The target was a Peptidase S24/S26A/S26B/S26C domain-containing protein from Alphaproteobacteria.

Target sequence, possibly a single domain: MSVSPFPSRSWAFEFCCGFPSPADDWIEDAIDVSRLVVTNPAATFLWRASGDCMTPTILDGDYLVCDRSLAPVSGEVVVAVVDGEPTVKRLTYVAGRPALSHDNPRALPFTPDPQSEISIWGVVAWSLRAHRPNR

Starting nanobody, numbered sequentially along the chain: QVQLVESGGGLVQAGGSLRLSCAASGFTFENSLFRWYRQAPGKEREWVAAIMDDESSTYYADSVKGRFTISRDNAKNTVYLQMNSLKPEDTAVYYCNVFVFEPLRLAEQYWGQGTQVTVSA

Modelled complex:
């Protein structure tokens, strides 16, 4: 049994876990992670995701970088307030009207009571996921 | 430390009024989403009302619309629940709840200890 340091190039799987080649650009420009994820510090807030309604896009325990200065656009993830409860949802437009949905195909559809009061609190620009469990 | 202290509960006759207060400390009051919840004996806690940080966006459960008004006084760091036309089914422990959000900080949720409201027939 041999171990290769590189993925096999035998067929369509070769790009599943690849990275761009960073060597030429890495040395000249360091990445400041906070500037990467925070565009407007005064309007940027952090939330901790809970539950599985946005699985696999957002998992339980992910950190959400939410920017309140952004106008929501169809297809974006938002923090919404639904009957006073902050929650994370996908914003889309159906027949020109805004709609909120879960990304999890196994979750019950988001079907709020017609009298439910809903507002968009901010746009989720990033989600950050730790792969090492948080202590 | 974030603290929420409810007050203003008591015994009142049906049709009467009470005003609950939630005095808040330990955070920038303006950076908050406040809610009132209530829990009757043997029942699950239920949401009653919410007020956003912009003071004008208010939300109410159907069971209290038109009777209850949530408000906030940023100068006094206090949230109010004005309860009018009270009914025996409004009898519960009322809890103040807050989501605190500040720029570049993790949003966190806090609960008060509750205040009893009893509405007699």
């Amino acid at each position: 049994m041999s171990v290769s340091p590189f993925p096999s190039r035998s067929w369509a799987f070769e790009f599943c876990c690849g990275f761009p080649s960073p060597a030429d650009d890495w040395i000249e420009d360091a990445i400041d992670v906070s500037r990467l994820v925070v565009t407007n510090p005064a309007a940027t807030f952090l939330w901790r995701a809970s539950g599985d309604c946005m699985t696999p896009t957002i998992l339980d325990g992910d950190y959400l970088v939410c920017d309140r200065s952004l106008a929501p656009v169809s297809g974006e993830v938002v923090v919404a307030v639904v009957d006073g409860e902050p929650t994370v949802k996908r914003l889309t437009y159906v027949a020109g009207r805004p709609a909120l949905s879960h990304d999890n195909p196994r979750a019950l559809p988001f079907t709020p009571d017609p009298q439910s009061e809903i507002s968009i609190w901010g746009v989720v620009a990033w989600s950050l996921r730790a792969h090492r469990p948080n202590r | 430390q974030v603290q929420l202290v409810e007050s203003g509960g008591g015994l009142v006759q049906a049709g009467g009024s009470l005003r609950l207060s939630c005095a808040a400390s330990g955070f920038t009051f303006e950076n908050s989403l406040f809610r009132w919840y209530r829990q009757a004996p043997g029942k699950e806690r239920e949401w009653v009302a919410a007020i956003m940080d912009d003071e004008s966006s208010t939300y109410y459960a159907d069971s209290v619309k038109g009777r209850f008004t949530i408000s906030r006084d940023n100068a006094k760091n206090t949230v109010y629940l004005q309860m009018n036309s009270l009914k025996p089914e409004d009898t519960a422990v009322y809890y103040c709840n807050v989501f605190v959000f500040e720029p570049l900080r993790l949003a966190e949720q806090y609960w008060g200890q509750g205040t009893q409201v009893t509405v007699s027939a």

Every structure and outcome described here was computed, and none was measured in a laboratory.

## Design 1: P103Y

P103Y, in the binder's CDR3, came out far behind the starting design in the prediction. Pro103 had rested against the target's Ala42 and Phe45, whereas tyrosine reached only Pro41. The binder's Leu104 also lost target Pro41, and its Arg105 lost a backbone hydrogen bond to target Leu46. The compact, rigid proline probably helped hold the loop in place.

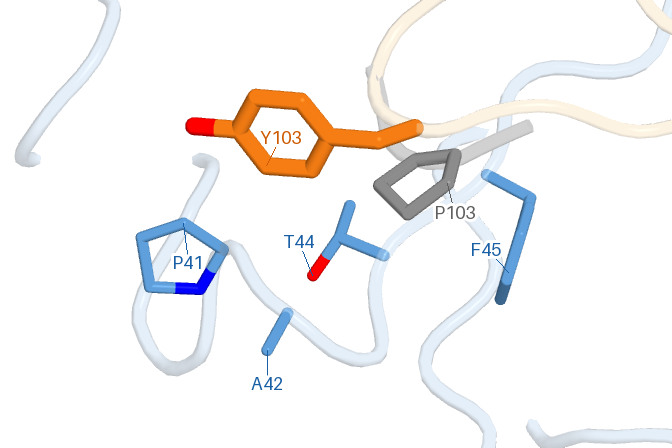
P103Y near target Pro41, Ala42 and Phe45, with the old side chain gray, the new one orange and target residues blue. Here and below, any dashes link polar atoms that lie close in one sampled model; the text follows the consensus of the predictions, so the two can differ.

## Design 2: L106D

L106D ranked lower than the starting design. Leucine had nestled among the target's Leu46, Trp47, Arg48 and Tyr63, and aspartate kept only Tyr63. Despite the nearby arginine, no salt bridge formed, suggesting that this site favored a nonpolar surface over a complementary charge.

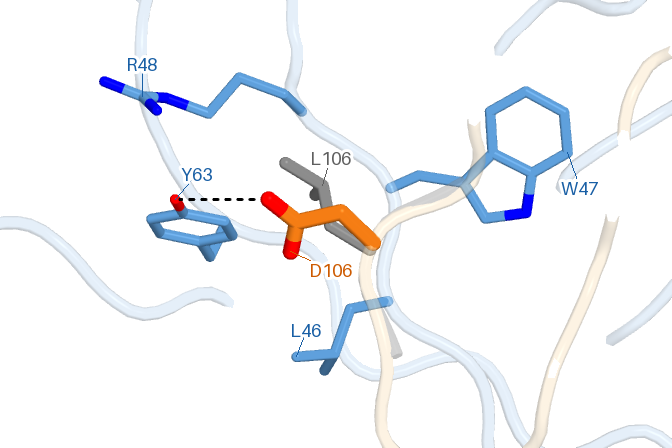
L106D beside target Leu46, Trp47, Arg48 and Tyr63.

## Design 3: A50L/L104F

With A50L/L104F, the modelled interface deteriorated. In CDR2, Ala50 had only grazed target Gly84, while leucine pressed against both Gly84 and Val81. In CDR3, Phe104 kept the target's Val38 and Pro41 and the backbone hydrogen bond to Thr44, but lost leucine's packing against Thr44. Other contacts shifted, with binder Leu33 trading target Pro86 for Trp121 and binder Met52 leaving target Val81. The added bulk may have displaced the binder, though neither edit could be singled out.

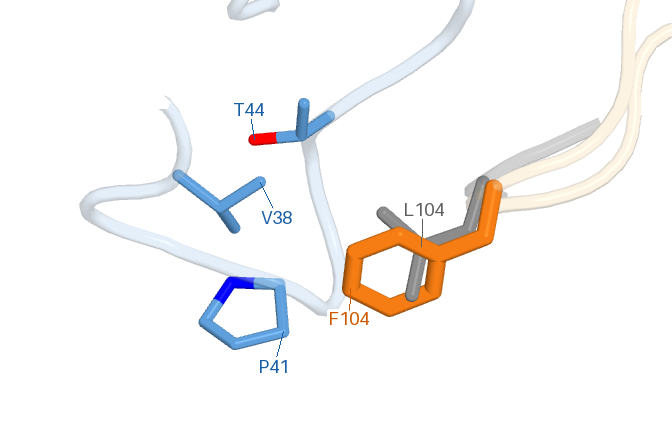
L104F beside target Val38, Pro41 and Thr44.

## Design 4: D53I

D53I left the ranking essentially unchanged, and the starting sequence remained the working design. Asp53 in CDR2 had formed a salt bridge with target Arg68. Isoleucine found no lasting partner, and binder Met52 lost target Val81, but the binder's Asp54 and Glu55 both paired with Arg68. These acidic neighbors apparently made up for the missing charge.

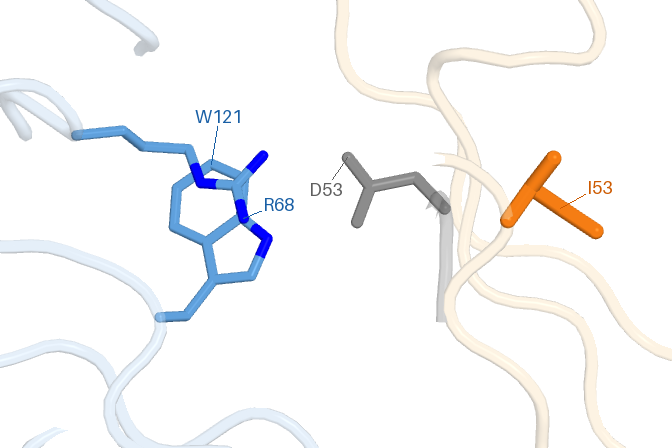
D53I near target Arg68 and Trp121.

## Design 5: F101W

F101W came out ahead in the prediction and became the working design. Like the phenylalanine before it, this CDR3 tryptophan lay against the target's Phe45 and Trp121. Since the partners were the same, the gain plausibly came from the larger ring covering this aromatic patch more fully.

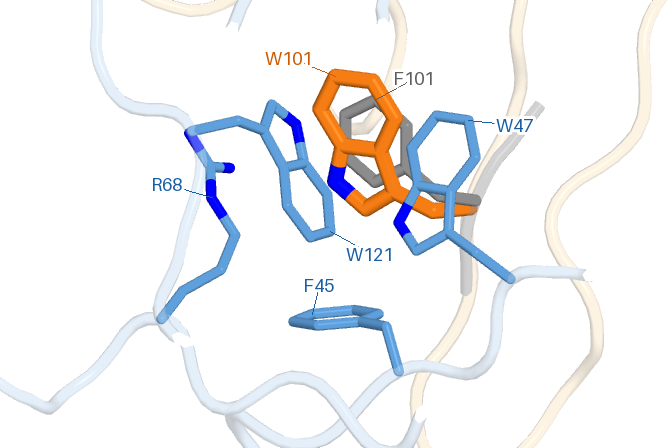
F101W among target Phe45, Trp47, Arg68 and Trp121.

## Design 6: L104G

The modelled interface deteriorated sharply with L104G. Glycine preserved the backbone hydrogen bond to target Thr44 but gave up all of leucine's packing against Val38, Pro41 and Thr44. Backbone pairing alone seemed insufficient here, and glycine's flexibility may also have loosened the loop.

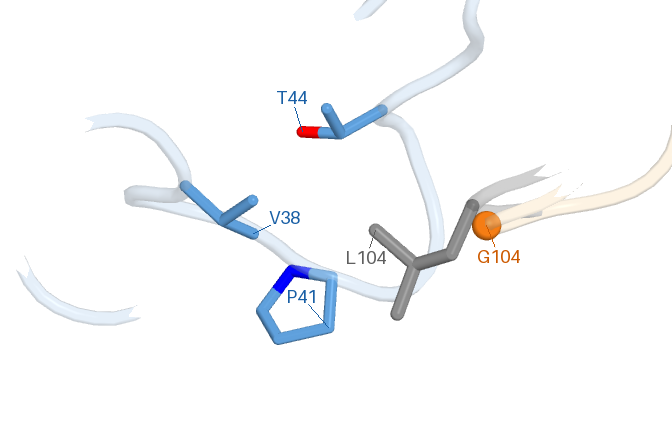
L104G beside target Val38, Pro41 and Thr44.

## Design 7: R35M

R35M ranked far below the working design. Arg35 in CDR1 had made a salt bridge with target Glu85 and a hydrogen bond to the backbone of Gly84. Methionine, long but uncharged and unable to donate a side-chain hydrogen bond, merely brushed Gly84. Losing both polar links probably explained the drop.

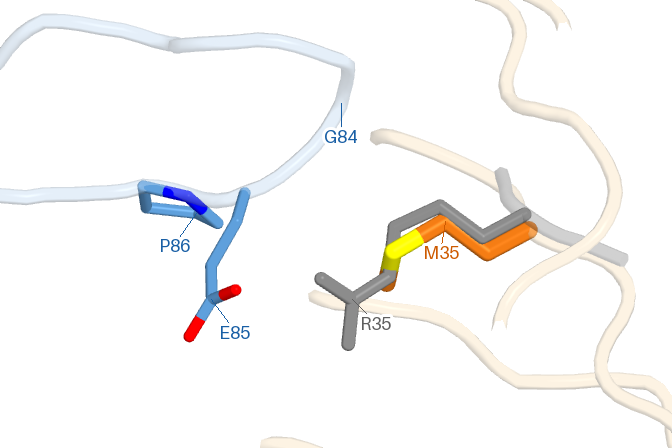
R35M near target Gly84, Glu85 and Pro86.

## Design 8: F99Y/P103S

The pair F99Y/P103S fell behind in the prediction. Tyr99 in CDR3 retained phenylalanine's contacts with the target's Trp47 and Pro86 and added a hydrogen bond to Glu85. Ser103 kept target Ala42 but lost Phe45, as Tyr103 had. Removing the proline was a plausible cause, although the two effects were not separated. An extra hydrogen bond did not ensure a better design.

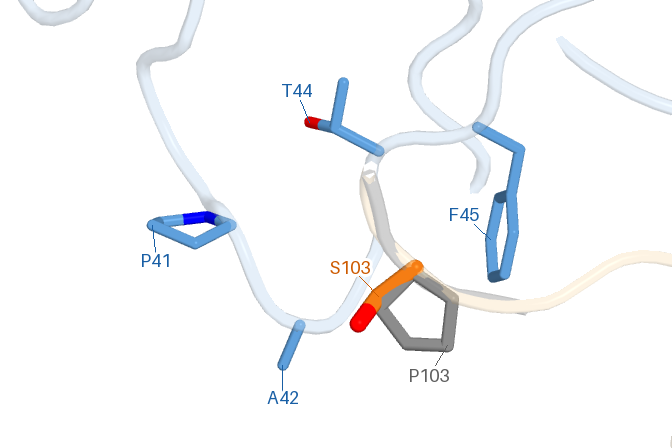
P103S near target Pro41, Ala42, Thr44 and Phe45.

## Design 9: A107L

A107L ranked lower than the working design. Leucine kept alanine's backbone hydrogen bond to target Leu46 and its contact with target Trp47, and also reached Trp121. The contacts did not explain the decline, though crowding beside binder Trp101, which also touched Trp121, was possible.

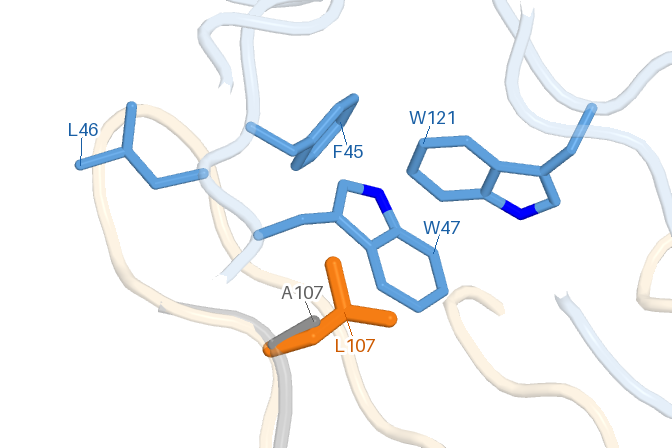
A107L among target Phe45, Leu46, Trp47 and Trp121.

## Design 10: F99R

F99R came out a long way behind in the prediction. Arginine still touched target Trp47 but lost phenylalanine's contact with Pro86 and formed no salt bridge with Glu85. The binder's Leu33 and Tyr59 both left target Val81, and its Arg35 lost the hydrogen bond to target Gly84. A flexible, charged chain appeared to be a poor substitute for a flat ring, unsettling the surrounding interface.

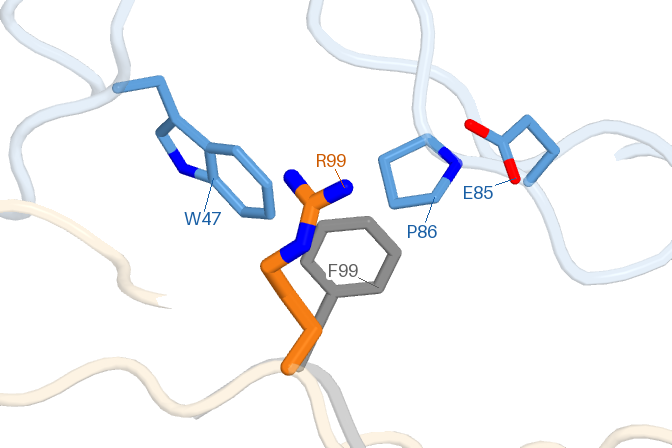
F99R near target Trp47, Glu85 and Pro86.

## Design 11: L33D

L33D ranked much lower than the working design. Leu33 in CDR1 had sat against the target's Val81 and Pro86. With aspartate, the binder could not be placed reliably, so its contacts could not be read. Burying a charge against nonpolar residues, close to the target's acidic Glu85, was probably costly.

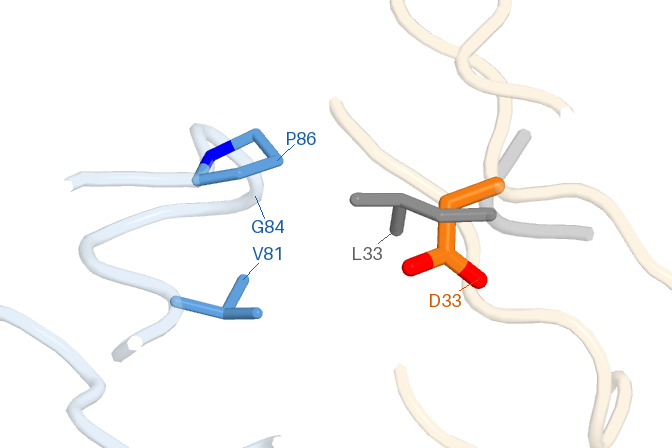
L33D near target Val81, Gly84 and Pro86.

## Design 12: S57T

The modelled interface improved with S57T, which joined F101W in the working design. Ser57 in CDR2 had made no consistent contact, and threonine only skimmed target Ser119. So light a touch hardly explained the gain, although threonine's branched side chain may have steadied the local backbone.

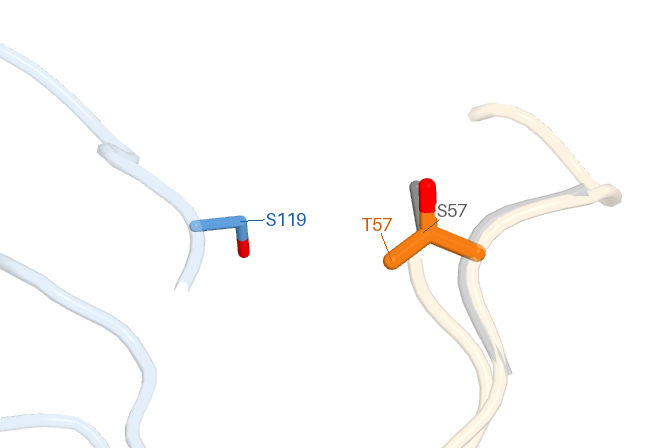
S57T beside target Ser119.

## Design 13: M52D

M52D ranked about level with the working design and was not carried forward. Met52 in CDR2 had touched target Val81, whereas aspartate had no regular partner. That contact seemed dispensable, in contrast to the earlier result of placing aspartate at binder position 33, which also bordered Val81.

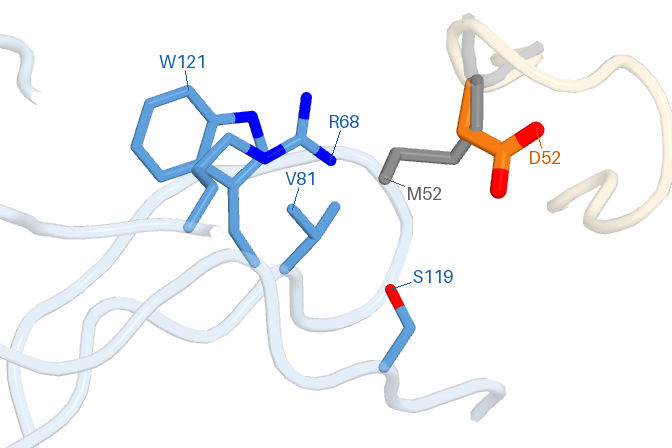
M52D near target Arg68, Val81, Ser119 and Trp121.

## Design 14: L104F

On its own, L104F came out behind in the prediction. Phenylalanine kept only target Val38, losing Pro41 and Thr44 along with the backbone hydrogen bond to Thr44. The binder's Pro103 left target Ala42, and its Arg105 lost the backbone bond to target Leu46. Taken with the glycine result, this suggested a site suited to leucine's size and shape, where a ring pushed the loop off the target strand.

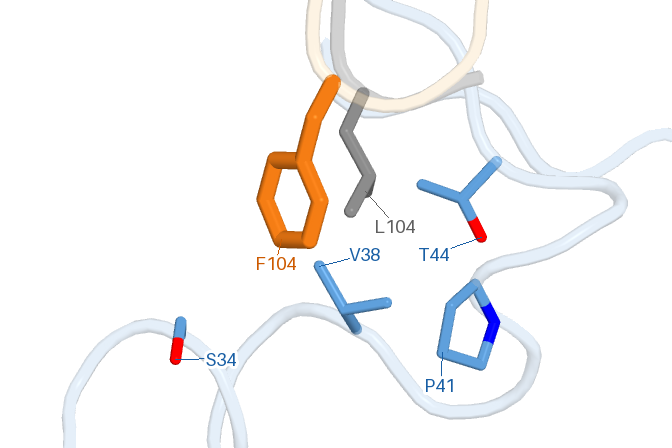
L104F near target Ser34, Val38, Pro41 and Thr44.

## Design 15: Y59S/F99W

Y59S/F99W ranked higher, and both edits entered the working design. Tyr59 in CDR2 had touched the target's Val81, Asp83, Gly84 and Glu117 and hydrogen-bonded to Ser119. Serine kept only Glu117, which binder Thr57 now also reached. Trp99 met the same target residues as phenylalanine, Trp47 and Pro86. The larger ring may have filled that site better, or the smaller serine may have let CDR2 settle, but neither edit was tested alone.

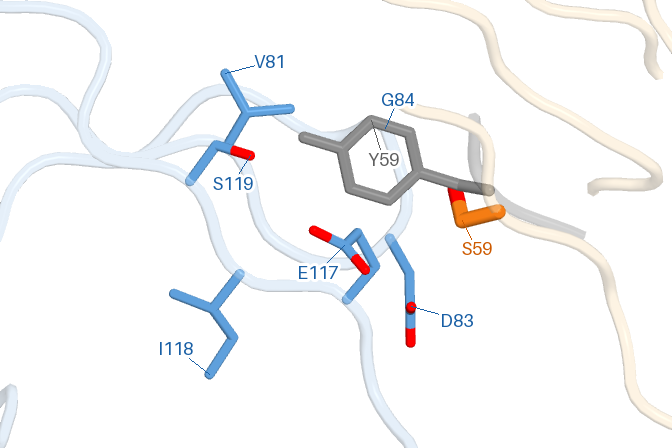
Y59S near target Val81, Asp83, Gly84, Glu117 and Ser119.

## Design 16: A50P

A50P made the modelled interface deteriorate. Proline sat more firmly against target Gly84 than alanine had, and the binder's Trp47 and Ser59 gained hydrogen bonds to target Asp83. However, binder Asp53 lost its salt bridge to target Arg68, and binder Thr57 left target Glu117. The binder's Asp62 also moved away from the similarly charged target Asp113, without rescuing the design. As with leucine here, extra bulk may have shifted CDR2.

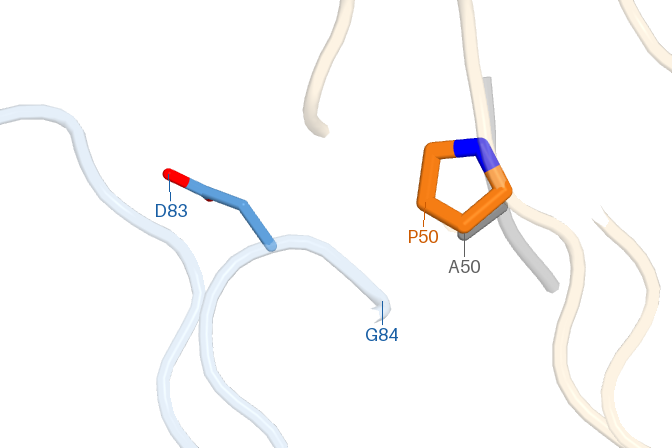
A50P beside target Asp83 and Gly84.

## Design 17: L33Y/L106D

L33Y/L106D ranked far lower than the working design. Tyr33 kept leucine's contacts with the target's Val81 and Gly84 and added a hydrogen bond to the Gly84 backbone, but lost Pro86. Asp106 again retained only target Tyr63. The binder's Thr57, Pro103 and Leu104 lost the target's Glu117, Ala42 and Pro41, respectively. L106D alone had caused a smaller drop in an earlier background, so tyrosine may have added to the loss.

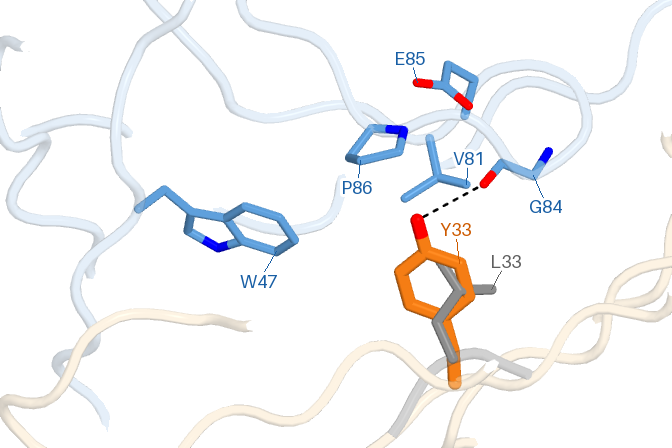
L33Y near target Trp47, Val81, Gly84, Glu85 and Pro86.

## The final design

The best design carried S57T, Y59S, F99W and F101W. It ranked far above the starting design, and its interface was predicted with confidence.

Final sequence: QVQLVESGGGLVQAGGSLRLSCAASGFTFENSLFRWYRQAPGKEREWVAAIMDDESTTSYADSVKGRFTISRDNAKNTVYLQMNSLKPEDTAVYYCNVWVWEPLRLAEQYWGQGTQVTVSA

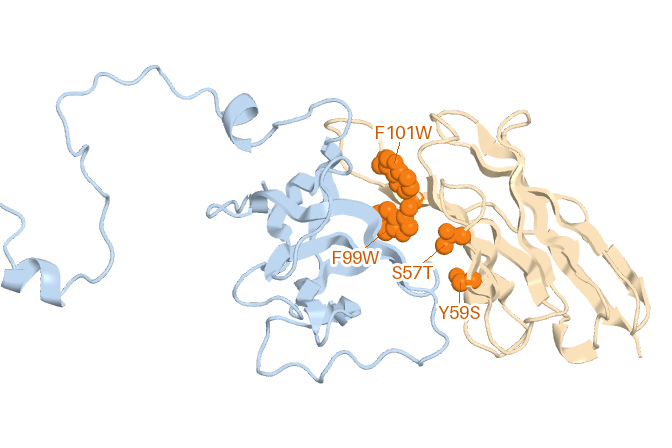
The final complex, with the target pale blue, the binder pale orange and the side chains that differ from the start as orange spheres.

## What the target wanted from a binder

The predictions favored a CDR3 lying along a target strand, with backbone hydrogen bonds from binder Leu104 to target Thr44 and from binder Arg105 and Ala107 to target Leu46. Around these bonds, they preferred proline at binder position 103, leucine at 104 and 106, and the small alanine at 107. Large aromatic rings suited binder position 101, against target Phe45 and Trp121, and apparently 99, against target Trp47 and Pro86, although Trp99 was only tested together with Ser59.

At the target loop around Gly84, the predictions favored a nonpolar leucine at binder position 33, arginine at 35 to pair with target Glu85, and a small residue at 50. CDR2 was otherwise more tolerant: threonine helped at 57, serine was accommodated at 59, and Met52 and Asp53 were each replaceable, the latter with acidic neighbors available for target Arg68.

The changes to avoid, by these predictions, were charges at binder positions 33, 99 and 106, loss of the polar links at 35, glycine or phenylalanine at 104, and extra bulk at 50, 103 or 107. New contacts alone were a poor guide, since several designs gained them and still ranked lower.